The surface we are looking at is built from beta strands, the loops beside them, and the end of a helix that runs into the C-terminal tail. It belongs to the ribonuclease P protein component from Chloroflexota, and the binder covering it is a nanobody. Every complex here is a computer model, and every outcome a prediction rather than a measurement.

Here is the target: MSPIRIKKENRLRKTKEFSLVYSKGDSWVNELLVLKAMPNGIQGVTRFGFSVGKRAGNAVVRNTIKRRTREAVRHIPIVDGWDLVFIAKSRANKAKYNQLLSSVHNLLEKASLLNTGTTSQE

And here is the starting nanobody: QVQLVESGGGLVQPGGSLRLSCAASGFTDNIQFVAWFRQAPGKEREGVSWLYLRNGITTYVDSVKDRFTISRHNANNTVYLQMNMLKPEDTAIYYCAAIEKGKNAYYAEGVSYWGQGTQVTVSS

Backbone model:
Amino acid sequence: MSPIRIKKENRLRKTKEFSLVYSKGDSWVNELLVLKAMPNGIQGVTRFGFSVGKRAGNAVVRNTIKRRTREAVRHIPIVDGWDLVFIAKSRANKAKYNQLLSSVHNLLEKASLLNTGTTSQE
Amino acid sequence: QVQLVESGGGLVQPGGSLRLSCAASGFTDNIQFVAWFRQAPGKEREGVSWLYLRNGITTYVDSVKDRFTISRHNANNTVYLQMNMLKPEDTAIYYCAAIEKGKNAYYAEGVSYWGQGTQVTVSS
């Protein structure tokens, strides 16, 4: 497996960037996560943001969920050119890592954002 | 079968305007973007503007931002590129493109279907 690494150019950083995804992006939902996503232009670089709902716990708990969700995303091949925000729901605080990974993968599949590799070389 | 037919190219003076049309037919639910690419003489084909079909979000390369507008008329399934304040460096063959889900829309290699192209020449 050649997972996509999340480097600093692959991170949403500014409040404006998050706000744009929240206001204009499409949404997909499952039991643990919400994915909001929008195309970002010609950069050809997918950027990731991670957020945790207020009800998921204190700052320590929320930061742990963020870190684990970010780690799960690092190993899934995703198409270029999108701004993505993963929003963890409160139930994510009880999820095992494999459940988070499956949840991330499920949302990317629903959104048609998995890089299908075998078609990219046409 | 997906077909894309461009029209509206021509000769125009600097500062002028043109509107390109892309008549699209045969689209399936698998088409995620319609886009305009262009190829200047001696250069590789490069993306210009993209329309995300699901919710209408548009994106543009920096060099055309605020001058070009991509849009869609749903009734006749036509995608347009309105080009204003044209410059000599905009001279190129312009191609309509359709990109399927799971492909990278921002590179020519990710394009699933191409139109035949229409020439735009900006010259005094």

Residues are numbered sequentially along each chain, without an antibody scheme. At the start, the binder's F33 and Y52 rest against the target's P39 and W82, and its R54 forms a salt bridge with target D26. From CDR3, Y106 lies against target G41 and G81. Each round edits the best design so far, which I'll call the parent.

Round one combines R54K, I57V and K103E, and the variant's predicted affinity for the target drops sharply. In the parent, R54 pairs with target D26 and leans on W28, I57 covers target M38 and P39, and K103 only grazes target V79. The variant cannot be placed reliably. Lysine keeps arginine's charge but lacks its broad, flat tip, which might matter, though we cannot separate these edits.

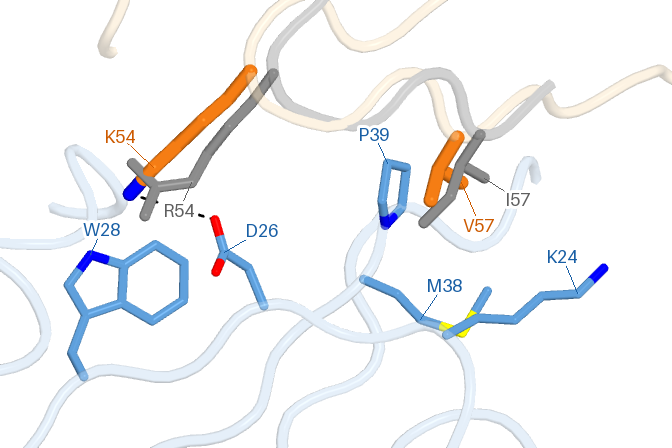
R54K and I57V are shown near target D26, W28, M38 and P39, with old side chains gray, new ones orange and target residues blue. Here and below, any dashes link polar atoms that lie close in one sampled model; some don't hold up in repeat predictions, and the text doesn't count them.

Round two is Y52F, in CDR2. In silico, affinity declines relative to the parent. Phenylalanine sits against target P39 and W82 just as tyrosine does, so these contacts don't explain the loss. Since only a hydroxyl has been removed, we can infer that it contributes something.

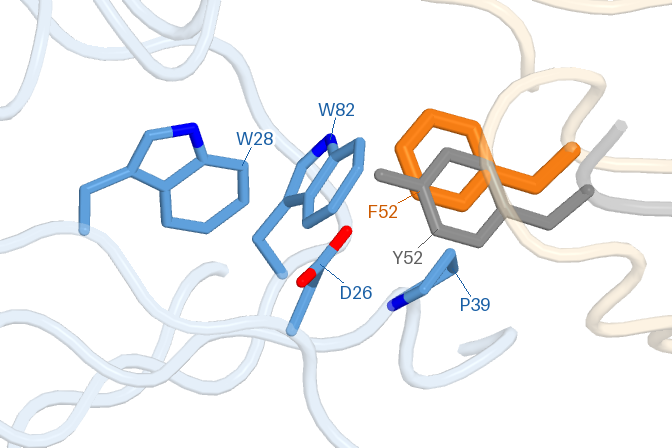
Y52F is shown with target D26, W28, P39 and W82.

Round three brings W50F, K101L and Y106S, and the predicted effect on binding is strongly unfavorable. The binder's F50 finds target I42, its L101 still meets target S112, and its Y107 picks up target D80. But serine at 106 only skims the loops where tyrosine lay against target G41 and G81. That lost coverage is one plausible cause.

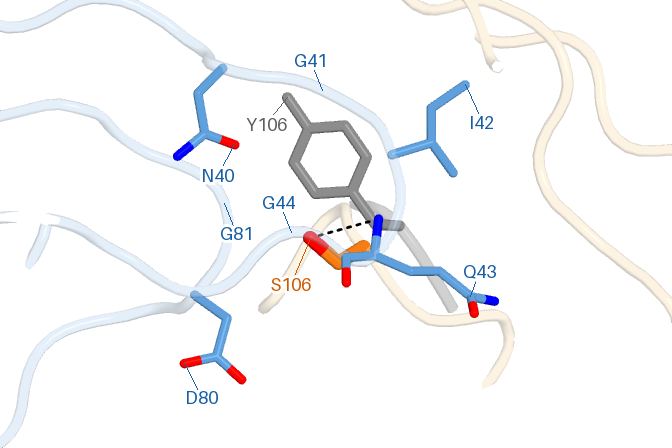
Y106S is shown beside the target loops carrying G41 and G81.

In round four, Y52I, computed affinity falls steeply. Tyrosine's ring rests on target P39 and W82, while the isoleucine variant has no dependable binding position. A short, branched side chain is probably a poor substitute for a flat ring against proline and tryptophan.

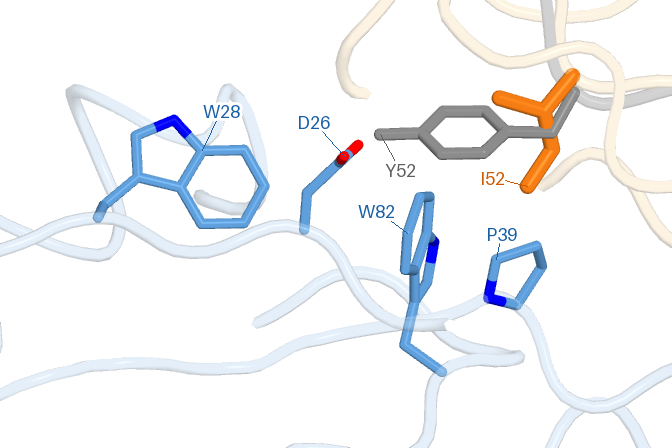
Y52I is laid onto the parent's pose near target P39 and W82.

Round five is Y106D, and modeled affinity is on par with the parent, which we keep. Aspartate gives up the packing on target G41 and G81, but meets Q43 and hydrogen bonds to the backbone of G44. The binder's T59 also gains target P39, and its N104 bonds to the backbone of target D80. These new contacts seem to make up for the ring.

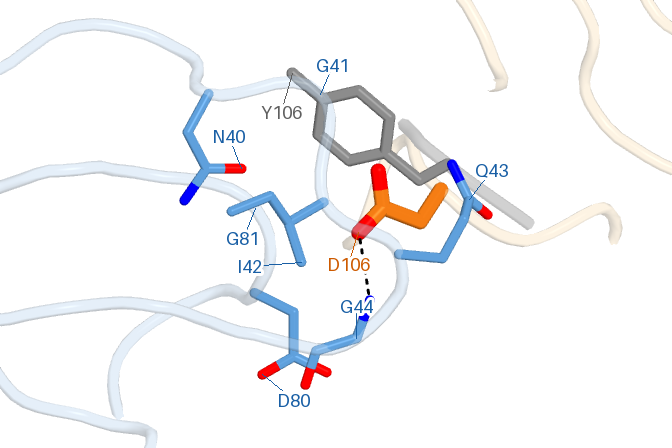
Y106D is shown with target G41, Q43, G44 and G81.

Round six, Y52R, is predicted to be very unfavorable for binding. The model offers no trustworthy arrangement, so we have no new contacts to inspect. Arginine could in principle pair with target D26, but a flexible, charged chain presumably fits poorly where tyrosine covers target P39 and W82.

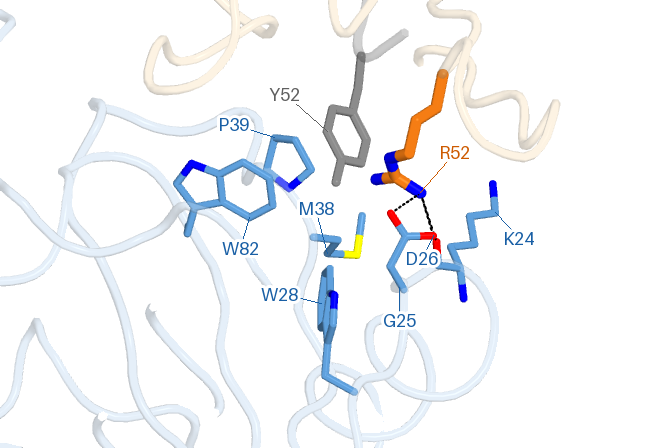
Y52R is shown with target D26, P39 and W82.

With Y52H, R54F and Y106I in round seven, expected affinity decreases greatly, and the binder's placement becomes uncertain. Histidine offers a smaller, more polar ring to target P39 and W82. Phenylalanine cannot form the salt bridge to target D26, and isoleucine replaces the flat face against target G41 and G81. Any of these could contribute.

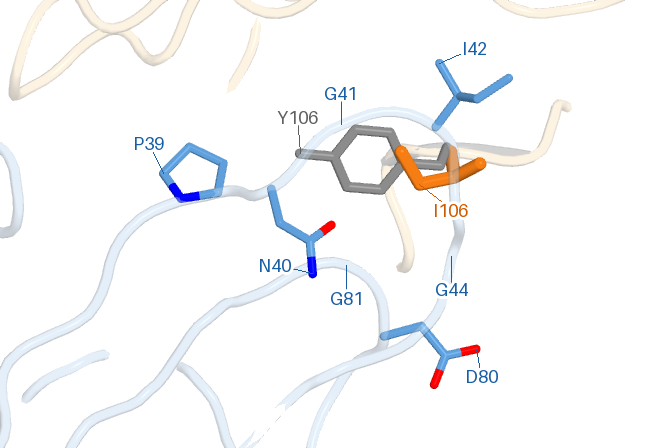
Y106I is laid onto the parent's pose near target G41 and G81.

Round eight tries Y52L, K101P and E109R. Computed affinity ends up far below the parent's, without a clear docking position. Leucine removes the aromatic ring from target P39 and W82, while proline may bend CDR3 where K101 meets target S112. The charge reversal falls on a residue that only brushes target S120.

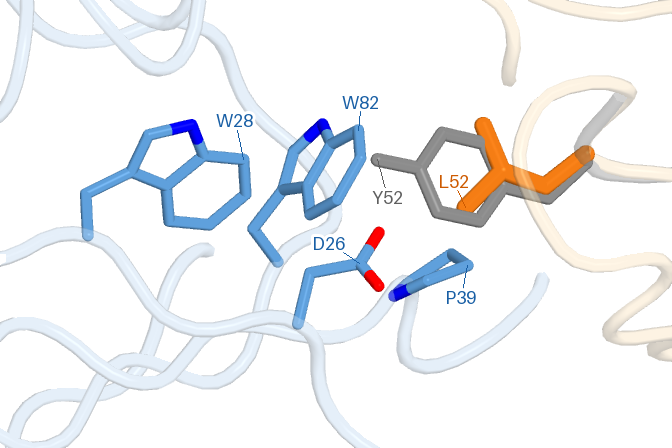
Y52L is overlaid on the parent's pose beside target P39 and W82.

Round nine makes T59F, G102N and V111A. The predicted effect is favorable, and this becomes the parent. Glycine at 102 makes only glancing contact, whereas asparagine hydrogen bonds to the target backbone at S112 and L114 and also engages T116. An amide suits exposed backbone because it can both donate and accept hydrogen bonds. Meanwhile, F59 spreads from target G41 onto P39 and N40, and binder position 111 has no lasting contact before or after. This round alone cannot divide the credit.

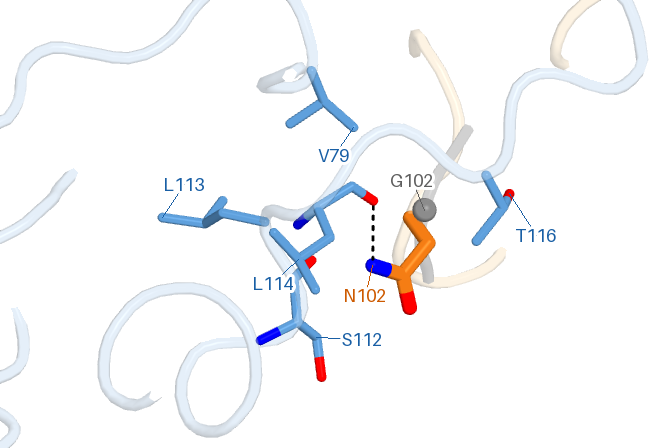
G102N is shown with target S112, L113, L114 and T116.

In round ten, F33I, Y52S and N102F, predicted affinity plunges, and no reliable complex emerges. The edits strip away the rings covering target P39 and W82, along with a hydrogen bond that Y52 makes to target D26 in this parent. Phenylalanine at 102 also lacks the amide that holds the target backbone, so separate patches probably suffer together.

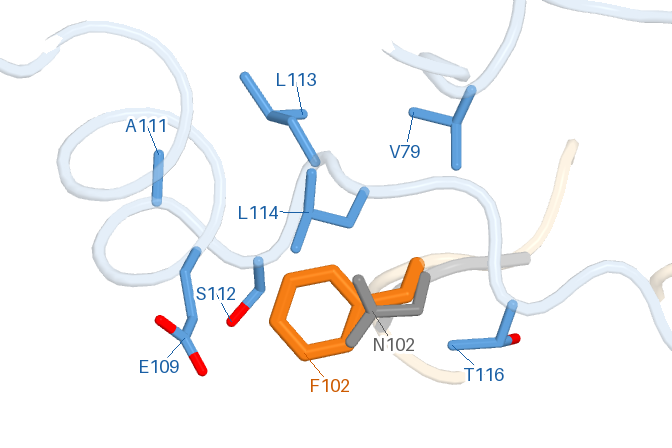
N102F is laid onto the parent's pose near target S112, L114 and T116.

Round eleven is R54T, N104K and G110F, and in silico the variant binds less well than the parent. Threonine hardly reaches target D26, so the salt bridge is gone. Lysine at 104 rests against target D80 without asparagine's hydrogen bond, and F110, like the glycine before it, finds no steady partner. The lost polar contacts are the likely cost.

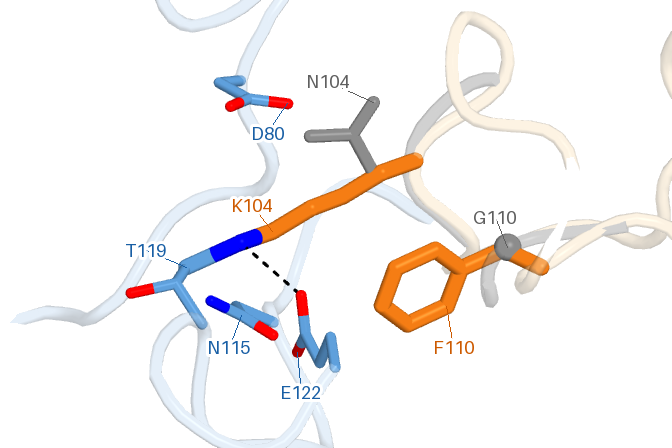
N104K and G110F are shown with target D80, N115, T119 and E122.

Round twelve combines Y52K, K103H and Y106L, with a strongly unfavorable computed effect. In the parent, Y52 bonds to target D26, Y106 bonds to the target backbone at G41 and G81, and K103 is peripheral. The variant's position is too uncertain to read, but lysine lacks tyrosine's ring, and leucine lacks both ring and hydroxyl.

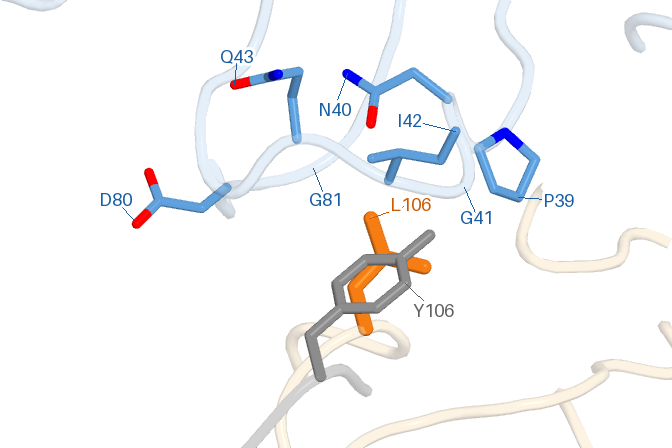
Y106L is shown with target G41, Q43 and G81.

For Y52F, I57T and F59M, in round thirteen, predicted affinity decreases. Methionine keeps the contacts with target P39 through G41, but T57 lets go of target M38, and the binder's N55 loses its bond to the backbone of target K24. F52 keeps its packing and loses the hydrogen bond to target D26. That fits the cost of Y52F alone and suggests a job for the hydroxyl.

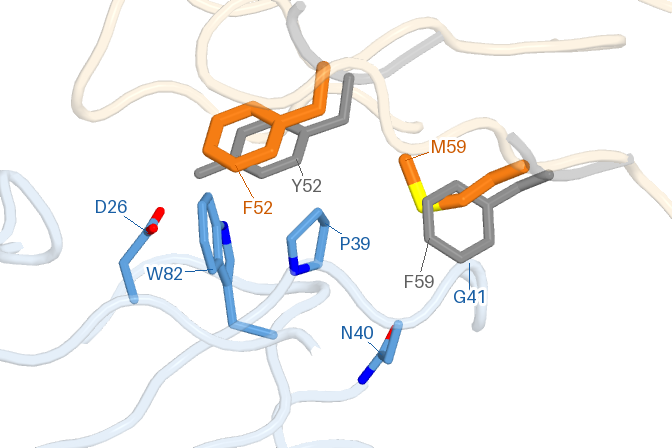
F59M and Y52F are shown with target D26, P39, G41 and W82.

Round fourteen is Q32Y, in CDR1. Modeled affinity is about level with the parent, so the edit is not kept. Glutamine touches target W82, while tyrosine instead meets S112 and hydrogen bonds to the backbone of target A111. The binder's R54 also loses its packing on target D26, so this looks like an even trade.

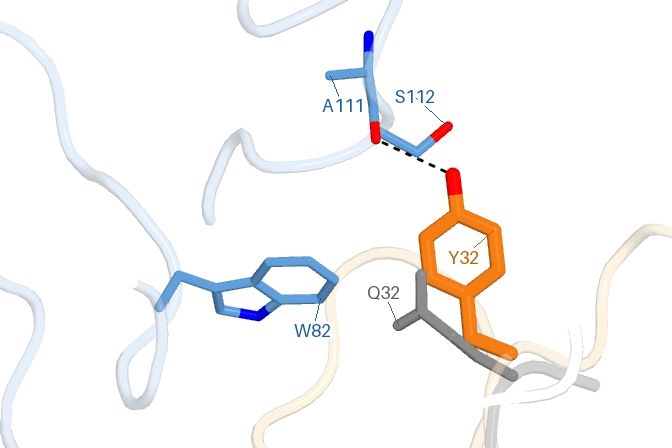
Q32Y is shown with target W82, A111 and S112.

Round fifteen, with R54M, I57N and N102L, is predicted to harm binding severely, and the binder has no convincing placement. Methionine removes the charge facing target D26, asparagine puts a polar group by target M38, and leucine's side chain cannot bond to the target backbone at S112 and L114. Each is a plausible mismatch.

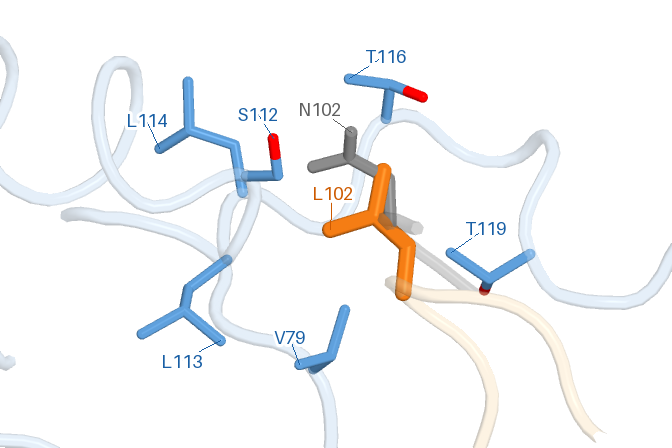
N102L is shown with target S112, L114 and T116.

Round sixteen is F59T. Predicted affinity increases, and we have a new parent. Threonine, the starting residue, touches target G41 and gives up phenylalanine's hold on P39 and N40. Elsewhere, the binder's N102 gains bonds to the target backbone at L113 and T116, and its K103 bonds to T116, while some contacts with target W82, S112 and D80 are lost. Perhaps the smaller residue lets CDR3 settle differently. We also learn that G102N and V111A, as a pair, improve the prediction without T59F.

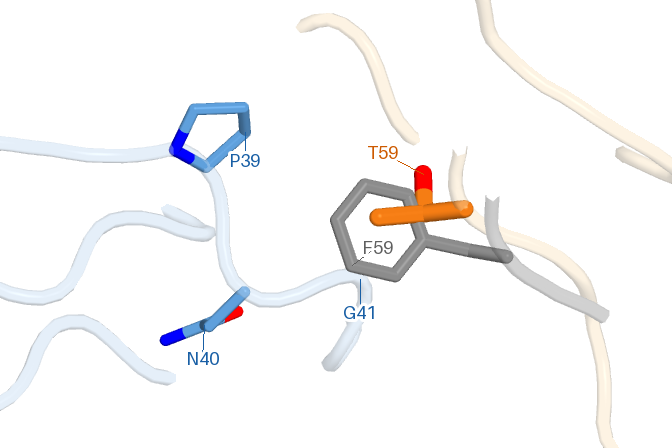
F59T is shown with target P39, N40 and G41.

Round seventeen makes N102G, N104R and Y106F, and in silico affinity falls far below the parent's. Arginine at 104 gains a salt bridge with target D80, but glycine abandons the hydrogen bonds along target S112 to T116. F106 keeps only target G81, losing tyrosine's bond to the backbone of G41. The whole binder shifts and loses further bonds to the target's tail, which the new charge pair apparently cannot offset.

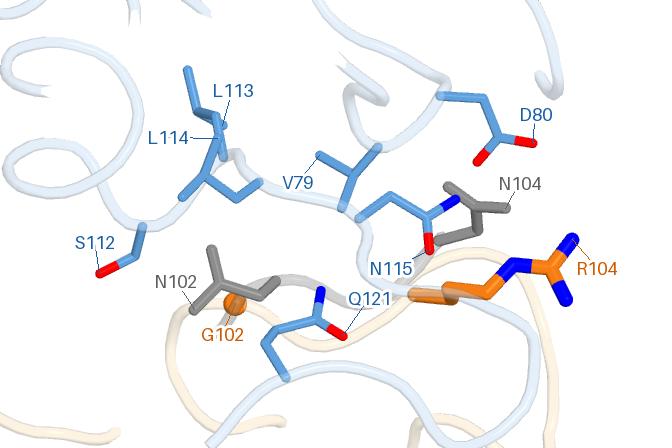
N102G and N104R are shown with target D80, S112, L113 and L114.

Round eighteen brings Q32Y, I57V and Y107S. The predicted effect is favorable, and the edits are carried forward. Where glutamine has only a faint contact, Y32 lies against target W82, A111 and S112 and bonds to the backbone of A111. V57 keeps target P39 but releases K24 and M38, and S107 leaves target G44. The binder's Y52 now packs against target D26 in place of R54, while some backbone bonds to the tail disappear. Q32Y alone was neutral in an earlier parent, so we cannot assign it the gain.

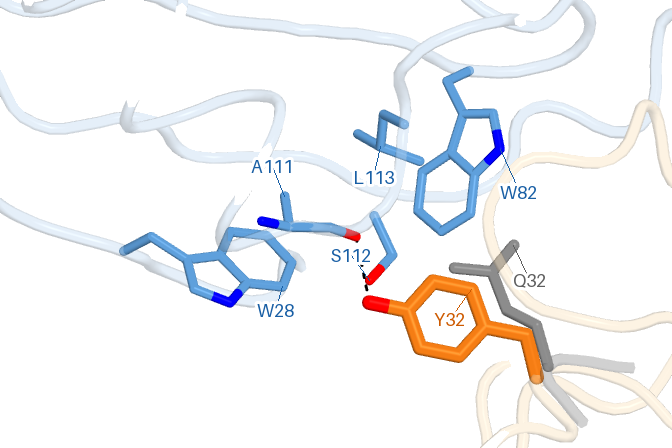
Q32Y is shown with target W28, W82, A111 and S112.

That design is the best overall, and it is predicted to bind far better than the start, with a confidently modeled interface. It carries Q32Y, I57V, G102N, Y107S and V111A.

Here is its sequence: QVQLVESGGGLVQPGGSLRLSCAASGFTDNIYFVAWFRQAPGKEREGVSWLYLRNGVTTYVDSVKDRFTISRHNANNTVYLQMNMLKPEDTAIYYCAAIEKNKNAYSAEGASYWGQGTQVTVSS

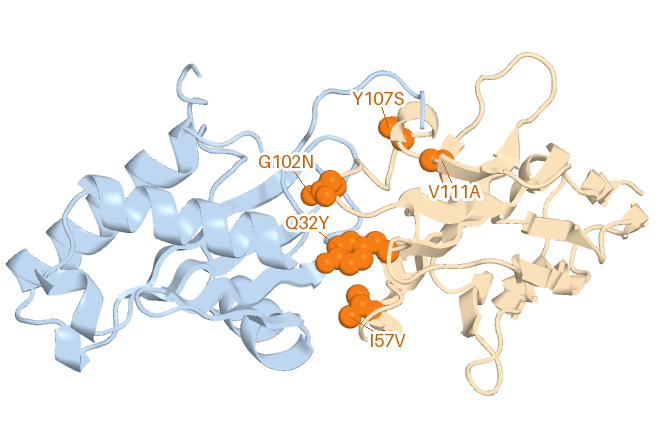
The final complex is shown with the target pale blue, the binder pale orange, and side chains that differ from the start as orange spheres.

So what does this target want? The predictions favor aromatic rings over its P39 and W82, supplied by the binder's F33 and Y52. The clearest case is tyrosine at 52, which also hydrogen bonds to target D26: phenylalanine costs something, and isoleucine or arginine costs far more. They also favor arginine at 54 facing target D26, and asparagine at 102 against the target backbone from S112 to L114, although that evidence comes from combined edits.

Around that core, the models prefer threonine to phenylalanine at binder position 59, and accommodate tyrosine at 32, valine at 57 and serine at 107. At 106, either tyrosine or aspartate can bond to the target's loop backbone. What the predictions discourage is replacing Y52, stripping the polar groups from 54 and 102, or adding bulk just because it touches more of the target.